Side-chain swaps in a nanobody directed at a bAvd family protein

The binder covered a helical surface on a bAvd family protein from a Bacteroidota diversity-generating retroelement. One stretch of this surface was largely acidic, and another mixed acidic, polar and basic side chains. All structures and effects described here were computed, and none was confirmed by experiment.

Target sequence: MRDFRKYDVYHDAIEFAISIYKTTGSFPDAEKFNLVSQLQRAAVSISANVAEGAGRSTSKDFARFISQSLGSANECETLLVIASRLNLVADLELNHLIEDLQSIQKRLAGLRKTLLSSNTSNKYH

Starting nanobody: EVQLVESGGGLVQPGGSLRLSCAASGRPFRARRMGWFRQAPGKGRELVASIYRVTDYAYYPDSVEGRFTISRDNAKRMVYLQMNSLRAEDTAVYYCAAFGFGGDEDGYDYWGQGTQVTVSS

Predicted complex (target, then binder):
């Protein structure tokens, strides 16, 4: 009974992706083929992987897509750090984006932990 | 500095309408979510609407969906709750709230003083 629209983290990720589009809209044209493209793609992937995982039949499959979503979130954070060190994002805006992104990372990790801890096939490491 | 000030409450007949306003100053208006909560006497606080800062995506519980509409005006730093088809069960103190940044990420950390809505004949 997984409706992806009921996950708060899905909506948080959509909000974040739109924020990335707005932020990267002010980047120099020279960055449109590199940093802008990579950041926007990674940001969209966060929510897309949550939605795809919710459509899977098992908690283990869902958790695998949540891991992919986390990977995309980590990529976004890395690309934002790069953008900041290139002075493409003001410190205040960066801090807001990172706070939102880290909240999303935390929620994704919690969801994955819940999905895996119910699985009898994973005893321990 | 965090301030949320609600207004627009009052007495209204069943089936009537009210529009609540929340004036936000300082940090709360930059919160990724703003919400309206209500608390009837002897009951806990209940979320009745929330809205995202950037996308304007809104959430409503089943008890008010189709009757209440949350909206925001960034230029005026206002959040609104339009309440239609009001029922006696909607009688409560209504609070504007903002989702926290540095506290519990799952919680609303900033609250207004509340405004009373009373639905009775």
């Amino acid at each position: 009974m997984r409706d992806f629209r009921k996950y708060d983290v899905y909506h948080d990720a959509i909000e974040f992706a739109i924020s990335i589009y707005k932020t990267t809209g002010s980047f120099p044209d020279a960055e449109k083929f590199n940093l802008v493209s990579q950041l926007q793609r990674a940001a969209v992937s966060i929510s897309a992987n949550v939605a795809e995982g919710a459509g899977r039949s098992t908690s283990k499959d869902f958790a695998r897509f949540i891991s992919q979503s986390l990977g995309s979130a980590n990529e976004c954070e890395t690309l934002l750090v790069i953008a900041s060190r290139l002075n493409l994002v003001a410190d205040l805006e960066l801090n807001h984006l990172i706070e939102d992104l880290q909240s999303i990372q935390k929620r994704l990790a919690g969801l994955r932990k819940t999905l895996l801890s119910s699985n009898t096939s994973n005893k321990y490491h | 500095e965090v301030q949320l000030v609600e207004s627009g409450g009052g007495l209204v007949q069943p089936g009537g309408s009210l529009r609540l306003s929340c004036a936000a100053s300082g940090r709360p208006f930059r919160a990724r979510r703003m919400g309206w909560f209500r608390q009837a006497p002897g009951k806990g606080r209940e979320l009745v609407a929330s809205i995202y800062r950037v996308t304007d995506y809104a959430y409503y519980p089943d008890s008010v969906e189709g009757r209440f509409t949350i909206s925001r005006d960034n230029a005026k730093r206002m959040v609104y709750l339009q309440m239609n088809s009001l029922r006696a069960e909607d009688t409560a103190v209504y609070y504007c709230a903002a989702f926290g940044f540095g506290g519990d990420e799952d919680g609303y950390d900033y609250w207004g003083q509340g405004t009373q809505v009373t639905v009775s004949s």

Residues were numbered sequentially along each chain, without an antibody numbering scheme. Each step was compared with its parent sequence, the best design up to that point. Residues belong to the binder unless marked as the target's.

Step 1. Tryptophan was put in place of Arg33 (CDR1) and tyrosine in place of Val54 (CDR2). Arg33 had formed salt bridges with target Asp8 and Asp12, while Val54 had packed against target Glu15, Ile18 and Lys22. Predicted binding worsened sharply. No reliable pose emerged, perhaps owing to the lost charge pairing, the added bulk, or both.

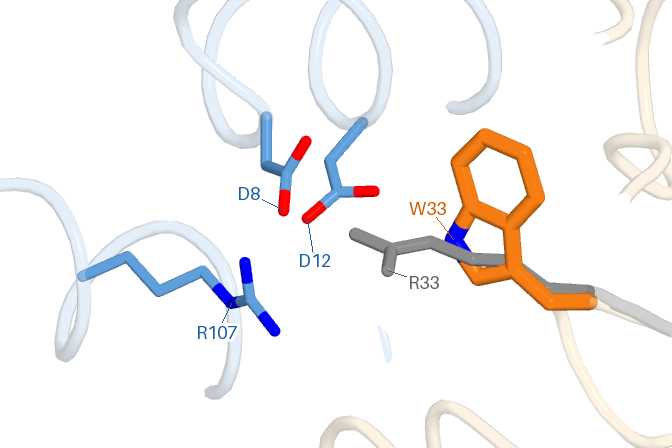
Tryptophan in place of Arg33, overlaid on the parent pose near target Asp8, Asp12 and Arg107, with the old side chain gray, the new one orange and target residues blue. Only one of the repeated predictions is pictured each time, with dashes for its possible hydrogen bonds; some don't hold up in repeat predictions, and the text doesn't count them.

Step 2. Glutamate went in place of Val54, which lay against target Glu15, and glutamine in place of Phe99 (CDR3), which grazed target Arg107. The outcome was a less stable modelled complex. Its geometry was uncertain, but a carboxylate beside target Glu15 could have been repelled.

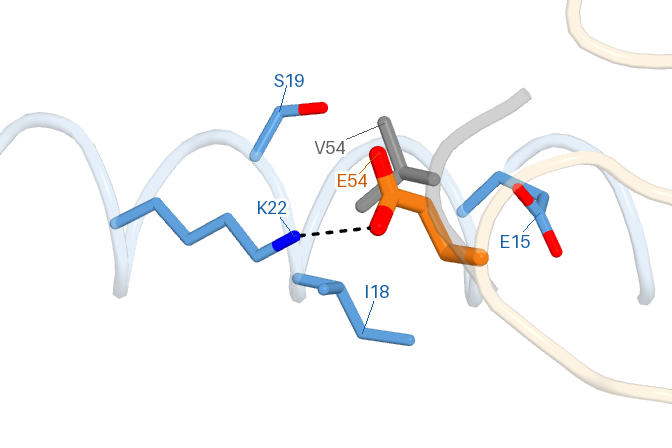
Glutamate in place of Val54, with target Glu15, Ile18, Ser19 and Lys22.

Step 3. The swaps were aspartate in place of Tyr52 and valine in place of Thr55, both in CDR2, and tyrosine in place of Phe99. Tyr52 had rested on target His11, Asp12 and Glu15 and hydrogen-bonded to Asp12; Thr55 had hydrogen-bonded to target Glu15. Per the model, recognition was probably much impaired. The variant could not be placed with confidence. Aspartate brought negative charge to an acidic patch and valine lacked a hydroxyl, either of which may have mattered.

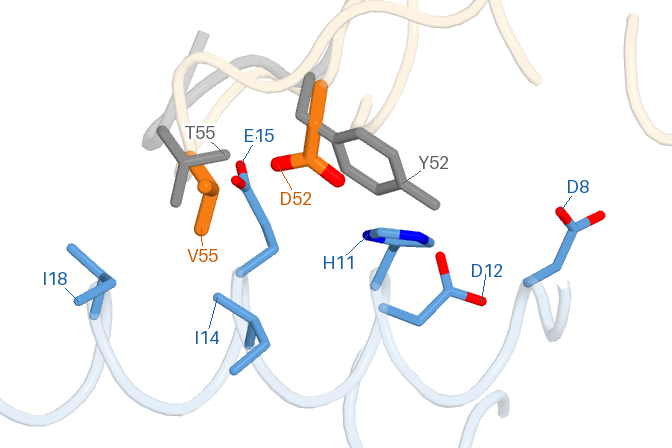
Aspartate and valine in place of Tyr52 and Thr55, overlaid on the parent pose near target His11, Asp12, Glu15 and Ile18.

Step 4. Histidine was put in place of both Arg27 (CDR1), at the fringe of target Glu99, and Tyr52, on target His11, Asp12 and Glu15. Binding was predicted to be far weaker. No dependable pose was found, although the smaller ring at position 52 plausibly lacked tyrosine's reach.

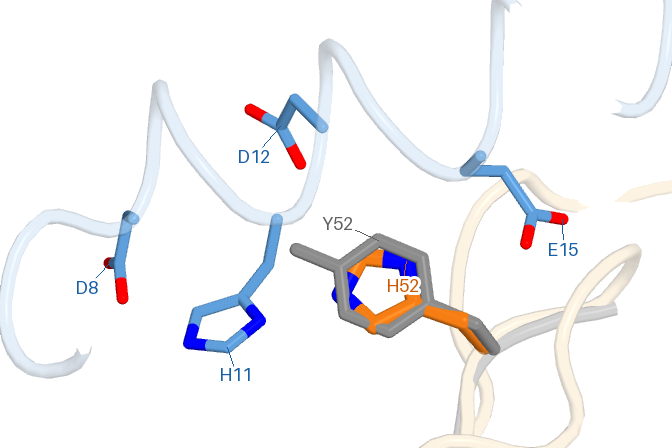
Histidine in place of Tyr52, overlaid on the parent pose near target Asp8, His11, Asp12 and Glu15.

Step 5. Tyrosine went in place of Arg32 (CDR1) and glycine in place of Asp56 (CDR2). Arg32 had linked the two stretches, with a salt bridge to target Asp12 and a hydrogen bond to target Ser103; Asp56 had no lasting contact. The pair destabilized the computed complex. The pose was unresolved, but loss of the salt bridge seemed the likelier cause.

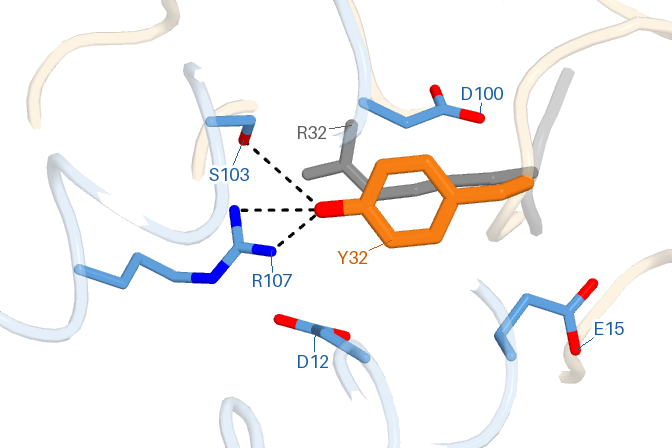
Tyrosine in place of Arg32, with target Asp12, Ser103 and Arg107.

Step 6. Tyrosine in place of Arg32, the partner of target Asp12, was combined with lysine in place of Val54, the neighbor of target Ile18 and Lys22. The model suggested severely impaired recognition. Again no pose was convincing. The drop exceeded that of step 5, possibly because lysine faced a like charge on target Lys22, though the variants also differed at position 56.

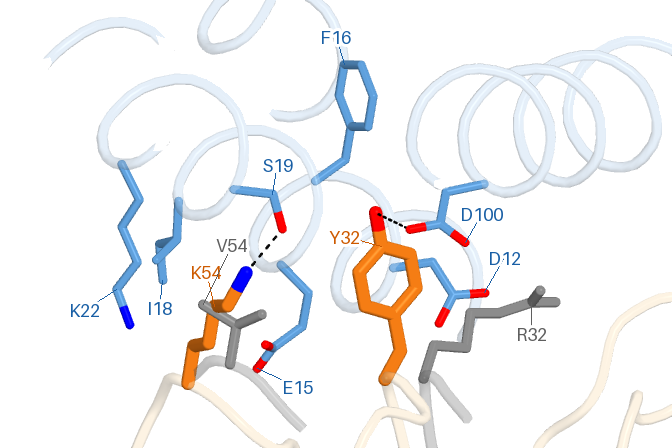
Tyrosine and lysine in place of Arg32 and Val54, with target Asp12, Glu15, Ile18 and Lys22.

Step 7. Isoleucine was put in place of Val54, on target Glu15, Ile18 and Lys22, and alanine in place of Asp109 (CDR3), which had no steady partner. Predicted binding improved, and the variant became the parent sequence. Ile54 kept the backbone hydrogen bond to target Glu15 and packed on target Glu15 and Ile18, while Ala109 stayed out of contact. Thr55 lost its packing, and Arg33 its bridge to target Asp12, so the contacts did not explain the gain. A compact aliphatic residue at 54 or the removal of a negative charge may have helped.

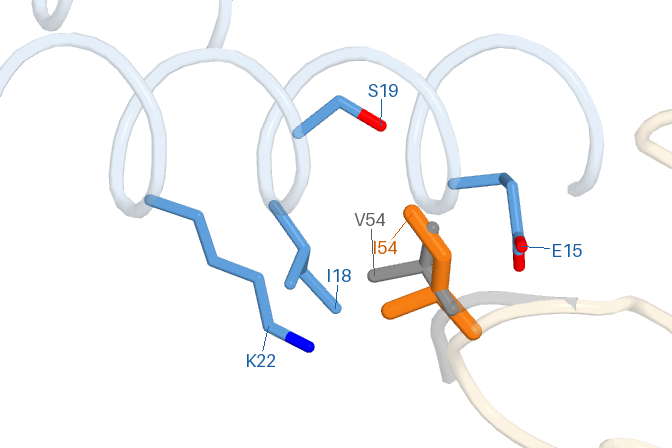
Isoleucine in place of Val54, with target Glu15, Ile18, Ser19 and Lys22.

Step 8. Glycine went in place of Asp56 and arginine in place of Gly103 (CDR3); neither original residue had touched the target consistently. The outcome was a more stable predicted complex, and both swaps were carried forward. Arg103 packed on target Gln102, hydrogen-bonded to target Gln105 and made a backbone hydrogen bond with target Lys106. Arg33 also regained its bridge to target Asp12. The long side chain probably extended the interface, although Gly56, still without contacts, may have contributed by removing an acid.

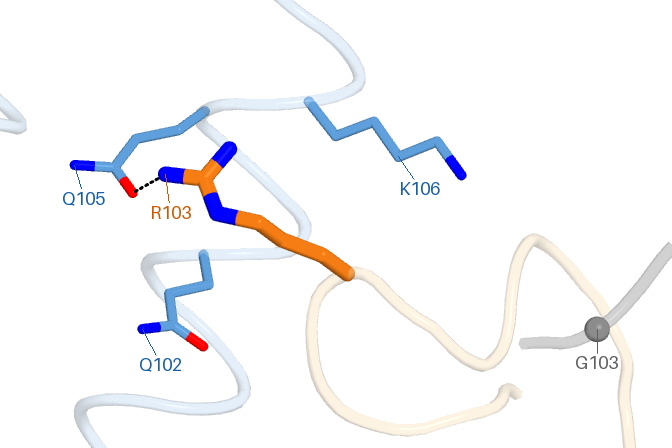
Arginine in place of Gly103, with the parent overlaid on the new pose near target Gln102, Gln105 and Lys106.

Step 9. Arginine was put in place of Tyr52, which packed on and hydrogen-bonded to target Asp12, and glutamate in place of Gly107 (CDR3), which brushed target Arg107. Per the model, recognition probably suffered greatly. Arg52 formed salt bridges with target Asp8 and Asp12, but Arg33 lost its bridge to the latter, and Glu107 found no partner. The arginines may have competed for the same acids, with the tyrosine ring no longer there to cover them.

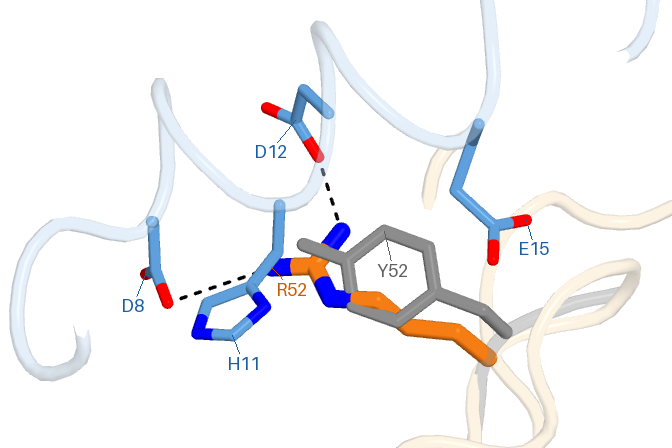
Arginine in place of Tyr52, with target Asp8, His11, Asp12 and Glu15.

Step 10. Glycine went in place of Arg32, which contacted target Asp12, Asp100 and Ser103, and tyrosine in place of Phe101 (CDR3), which packed on target Glu99. Computed binding fell steeply. No trustworthy pose remained, consistent with the loss of a side chain spanning both stretches.

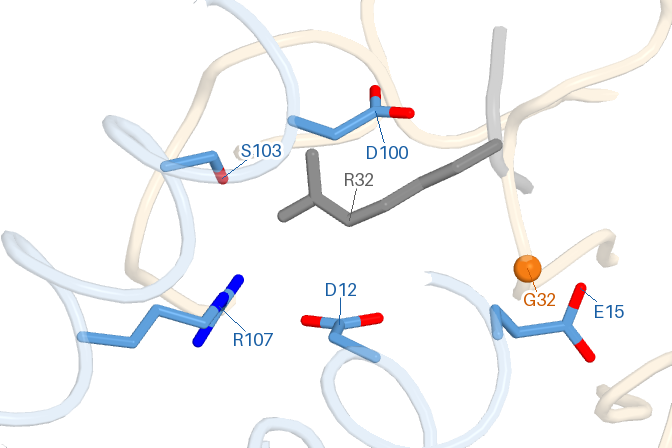
Glycine in place of Arg32, with target Asp12, Asp100, Ser103 and Arg107.

Step 11. Tyrosine was put in place of both Arg30 (CDR1), which packed on and hydrogen-bonded to target His96, and Arg33, which bridged to target Asp8 and Asp12. The modelled complex was strongly destabilized. Tyr30 made no steady contact, and Tyr33 only hydrogen-bonded to target Arg107. Relieving the like-charge approach between Arg33 and target Arg107 apparently did not repay the lost interactions.

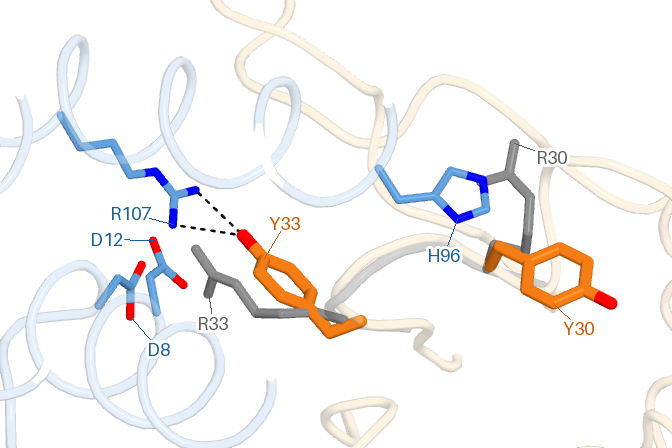
Tyrosines in place of Arg30 and Arg33, with target Asp8, Asp12, His96 and Arg107.

Step 12. The swaps were serine in place of Arg33, alanine in place of Thr55 and methionine in place of Phe101. The old residues had engaged target Asp8 and Asp12, target Glu15 and Ile18, and target Glu99, respectively. The model pointed to much poorer recognition. It gave no firm pose, but the removal of both a cation and a hydroxyl facing target acids offered a possible reason.

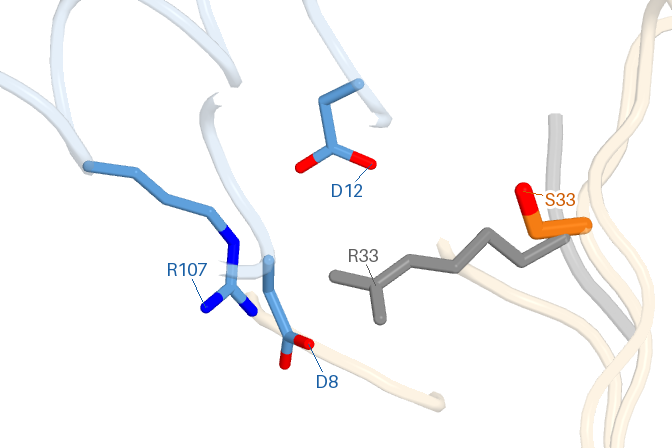
Serine in place of Arg33, overlaid on the parent pose near target Asp8, Asp12 and Arg107.

Step 13. Glycine went in place of Arg33, paired with target Asp8 and Asp12, and tyrosine in place of Phe101, lying on target Glu99. Expected binding worsened markedly. The pose was again uncertain. Large and small neutral residues at 33 had now fared alike, suggesting a need for its charge, though none was tested alone.

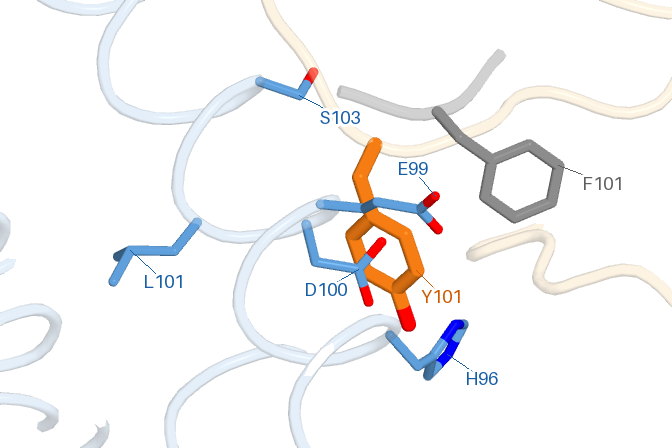
Tyrosine in place of Phe101, overlaid on the parent pose near target His96, Glu99, Asp100 and Ser103.

Step 14. Lysine was put in place of Arg27, serine in place of Thr55 and histidine in place of Phe99. In the parent sequence, Arg27 formed a salt bridge with target Glu99, Thr55 hydrogen-bonded to target Glu15 and packed on target Glu15 and Ile18, and Phe99 rested on target Arg107. The swaps stabilized the predicted complex and were all retained. Ser55 kept the hydrogen bonds without the packing, Lys27 and His99 made only glancing contact, and Arg33 lost its bridge to target Asp12. Glu105, however, gained hydrogen bonds to target Ser103 and Lys106 and a salt bridge with target Arg107, so a better-seated CDR3 may have accounted for the gain.

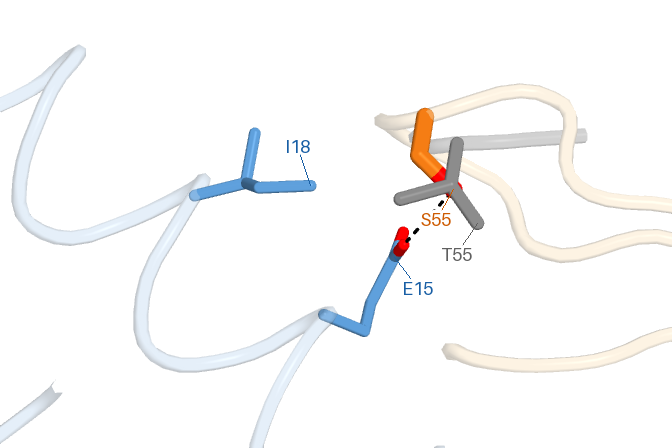
Serine in place of Thr55, with target Glu15 and Ile18.

Step 15. Histidine went in place of Arg32, which held target Asp12 and Ser103, and arginine in place of Gly102 (CDR3), which skimmed target Glu99, Gln102 and Ser103. Per the model, recognition was probably far poorer. His32 made only a hydrogen bond to target Asp12, Arg102 had no steady partner, and Arg30 and Glu105 lost hydrogen bonds. Histidine was presumably too short and too weakly charged to substitute for arginine.

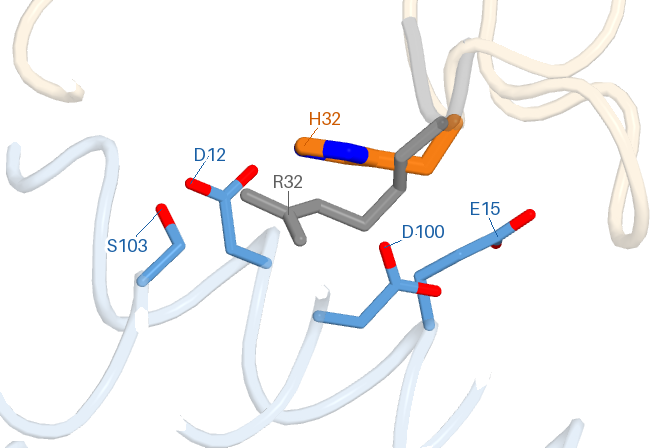
Histidine in place of Arg32, with target Asp12, Glu15, Asp100 and Ser103.

Step 16. Threonine was put in place of Phe101, aspartate in place of Gly102 and valine in place of Gly107. These had lightly touched the target, the first two near its Glu99 and the third at its Arg107. Predicted binding dropped substantially. Thr101 remained marginal, and Asp102 and Val107 made no stable contact. Asp104 gained a salt bridge with target Lys106, but Glu105 lost its bonds to target Ser103, Lys106 and Arg107. The glycines may have permitted the loop shape that positioned Glu105.

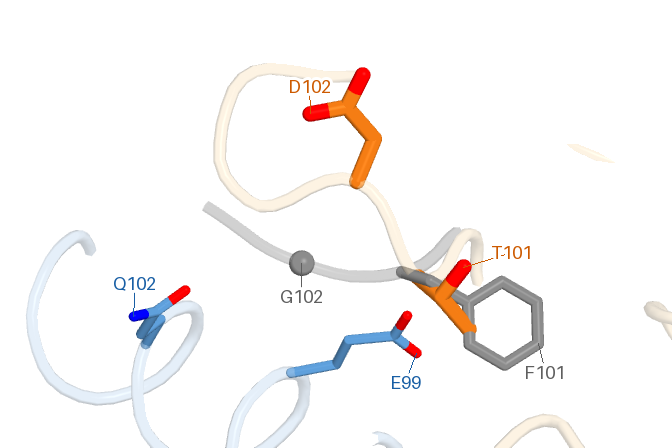
Threonine and aspartate in place of Phe101 and Gly102, with target Glu99 and Gln102.

The best design was that of step 14, which carried Lys27, Ile54, Ser55, Gly56, His99, Arg103 and Ala109. It was predicted to bind far better than the starting nanobody, through a confidently modelled interface.

Final nanobody: EVQLVESGGGLVQPGGSLRLSCAASGKPFRARRMGWFRQAPGKGRELVASIYRISGYAYYPDSVEGRFTISRDNAKRMVYLQMNSLRAEDTAVYYCAAHGFGRDEDGYAYWGQGTQVTVSS

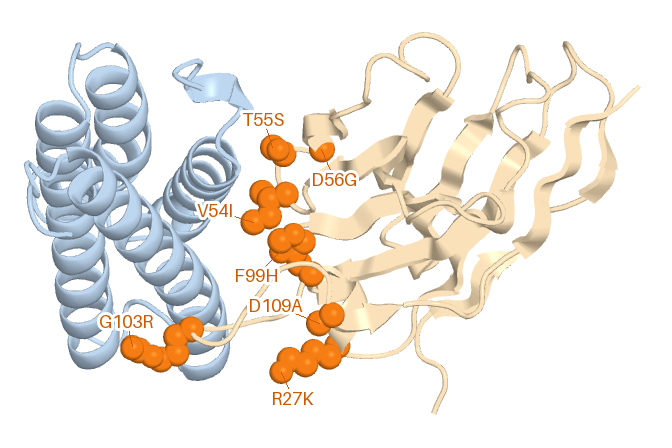
The final complex, with the target pale blue, the binder pale orange and side chains that differ from the start as orange spheres.

Every step changed several residues, so preferences at single positions remained inferences. In CDR1, the predictions favored arginines: Arg30 against target His96 and Glu99, Arg32 between target Asp12 and Ser103, and Arg33 against target Asp8. In CDR2 they favored tyrosine at 52 over target His11, Asp12 and Glu15, a compact aliphatic residue at 54, and a small hydroxyl-bearing residue at 55 to hydrogen-bond with target Glu15. In CDR3 they favored arginine at 103 on target Gln102 and glutamate at 105 facing target Arg107. They disfavored replacing those CDR1 arginines or Tyr52, placing charged or aromatic residues at 54, and adding side chains at Gly102 and Gly107.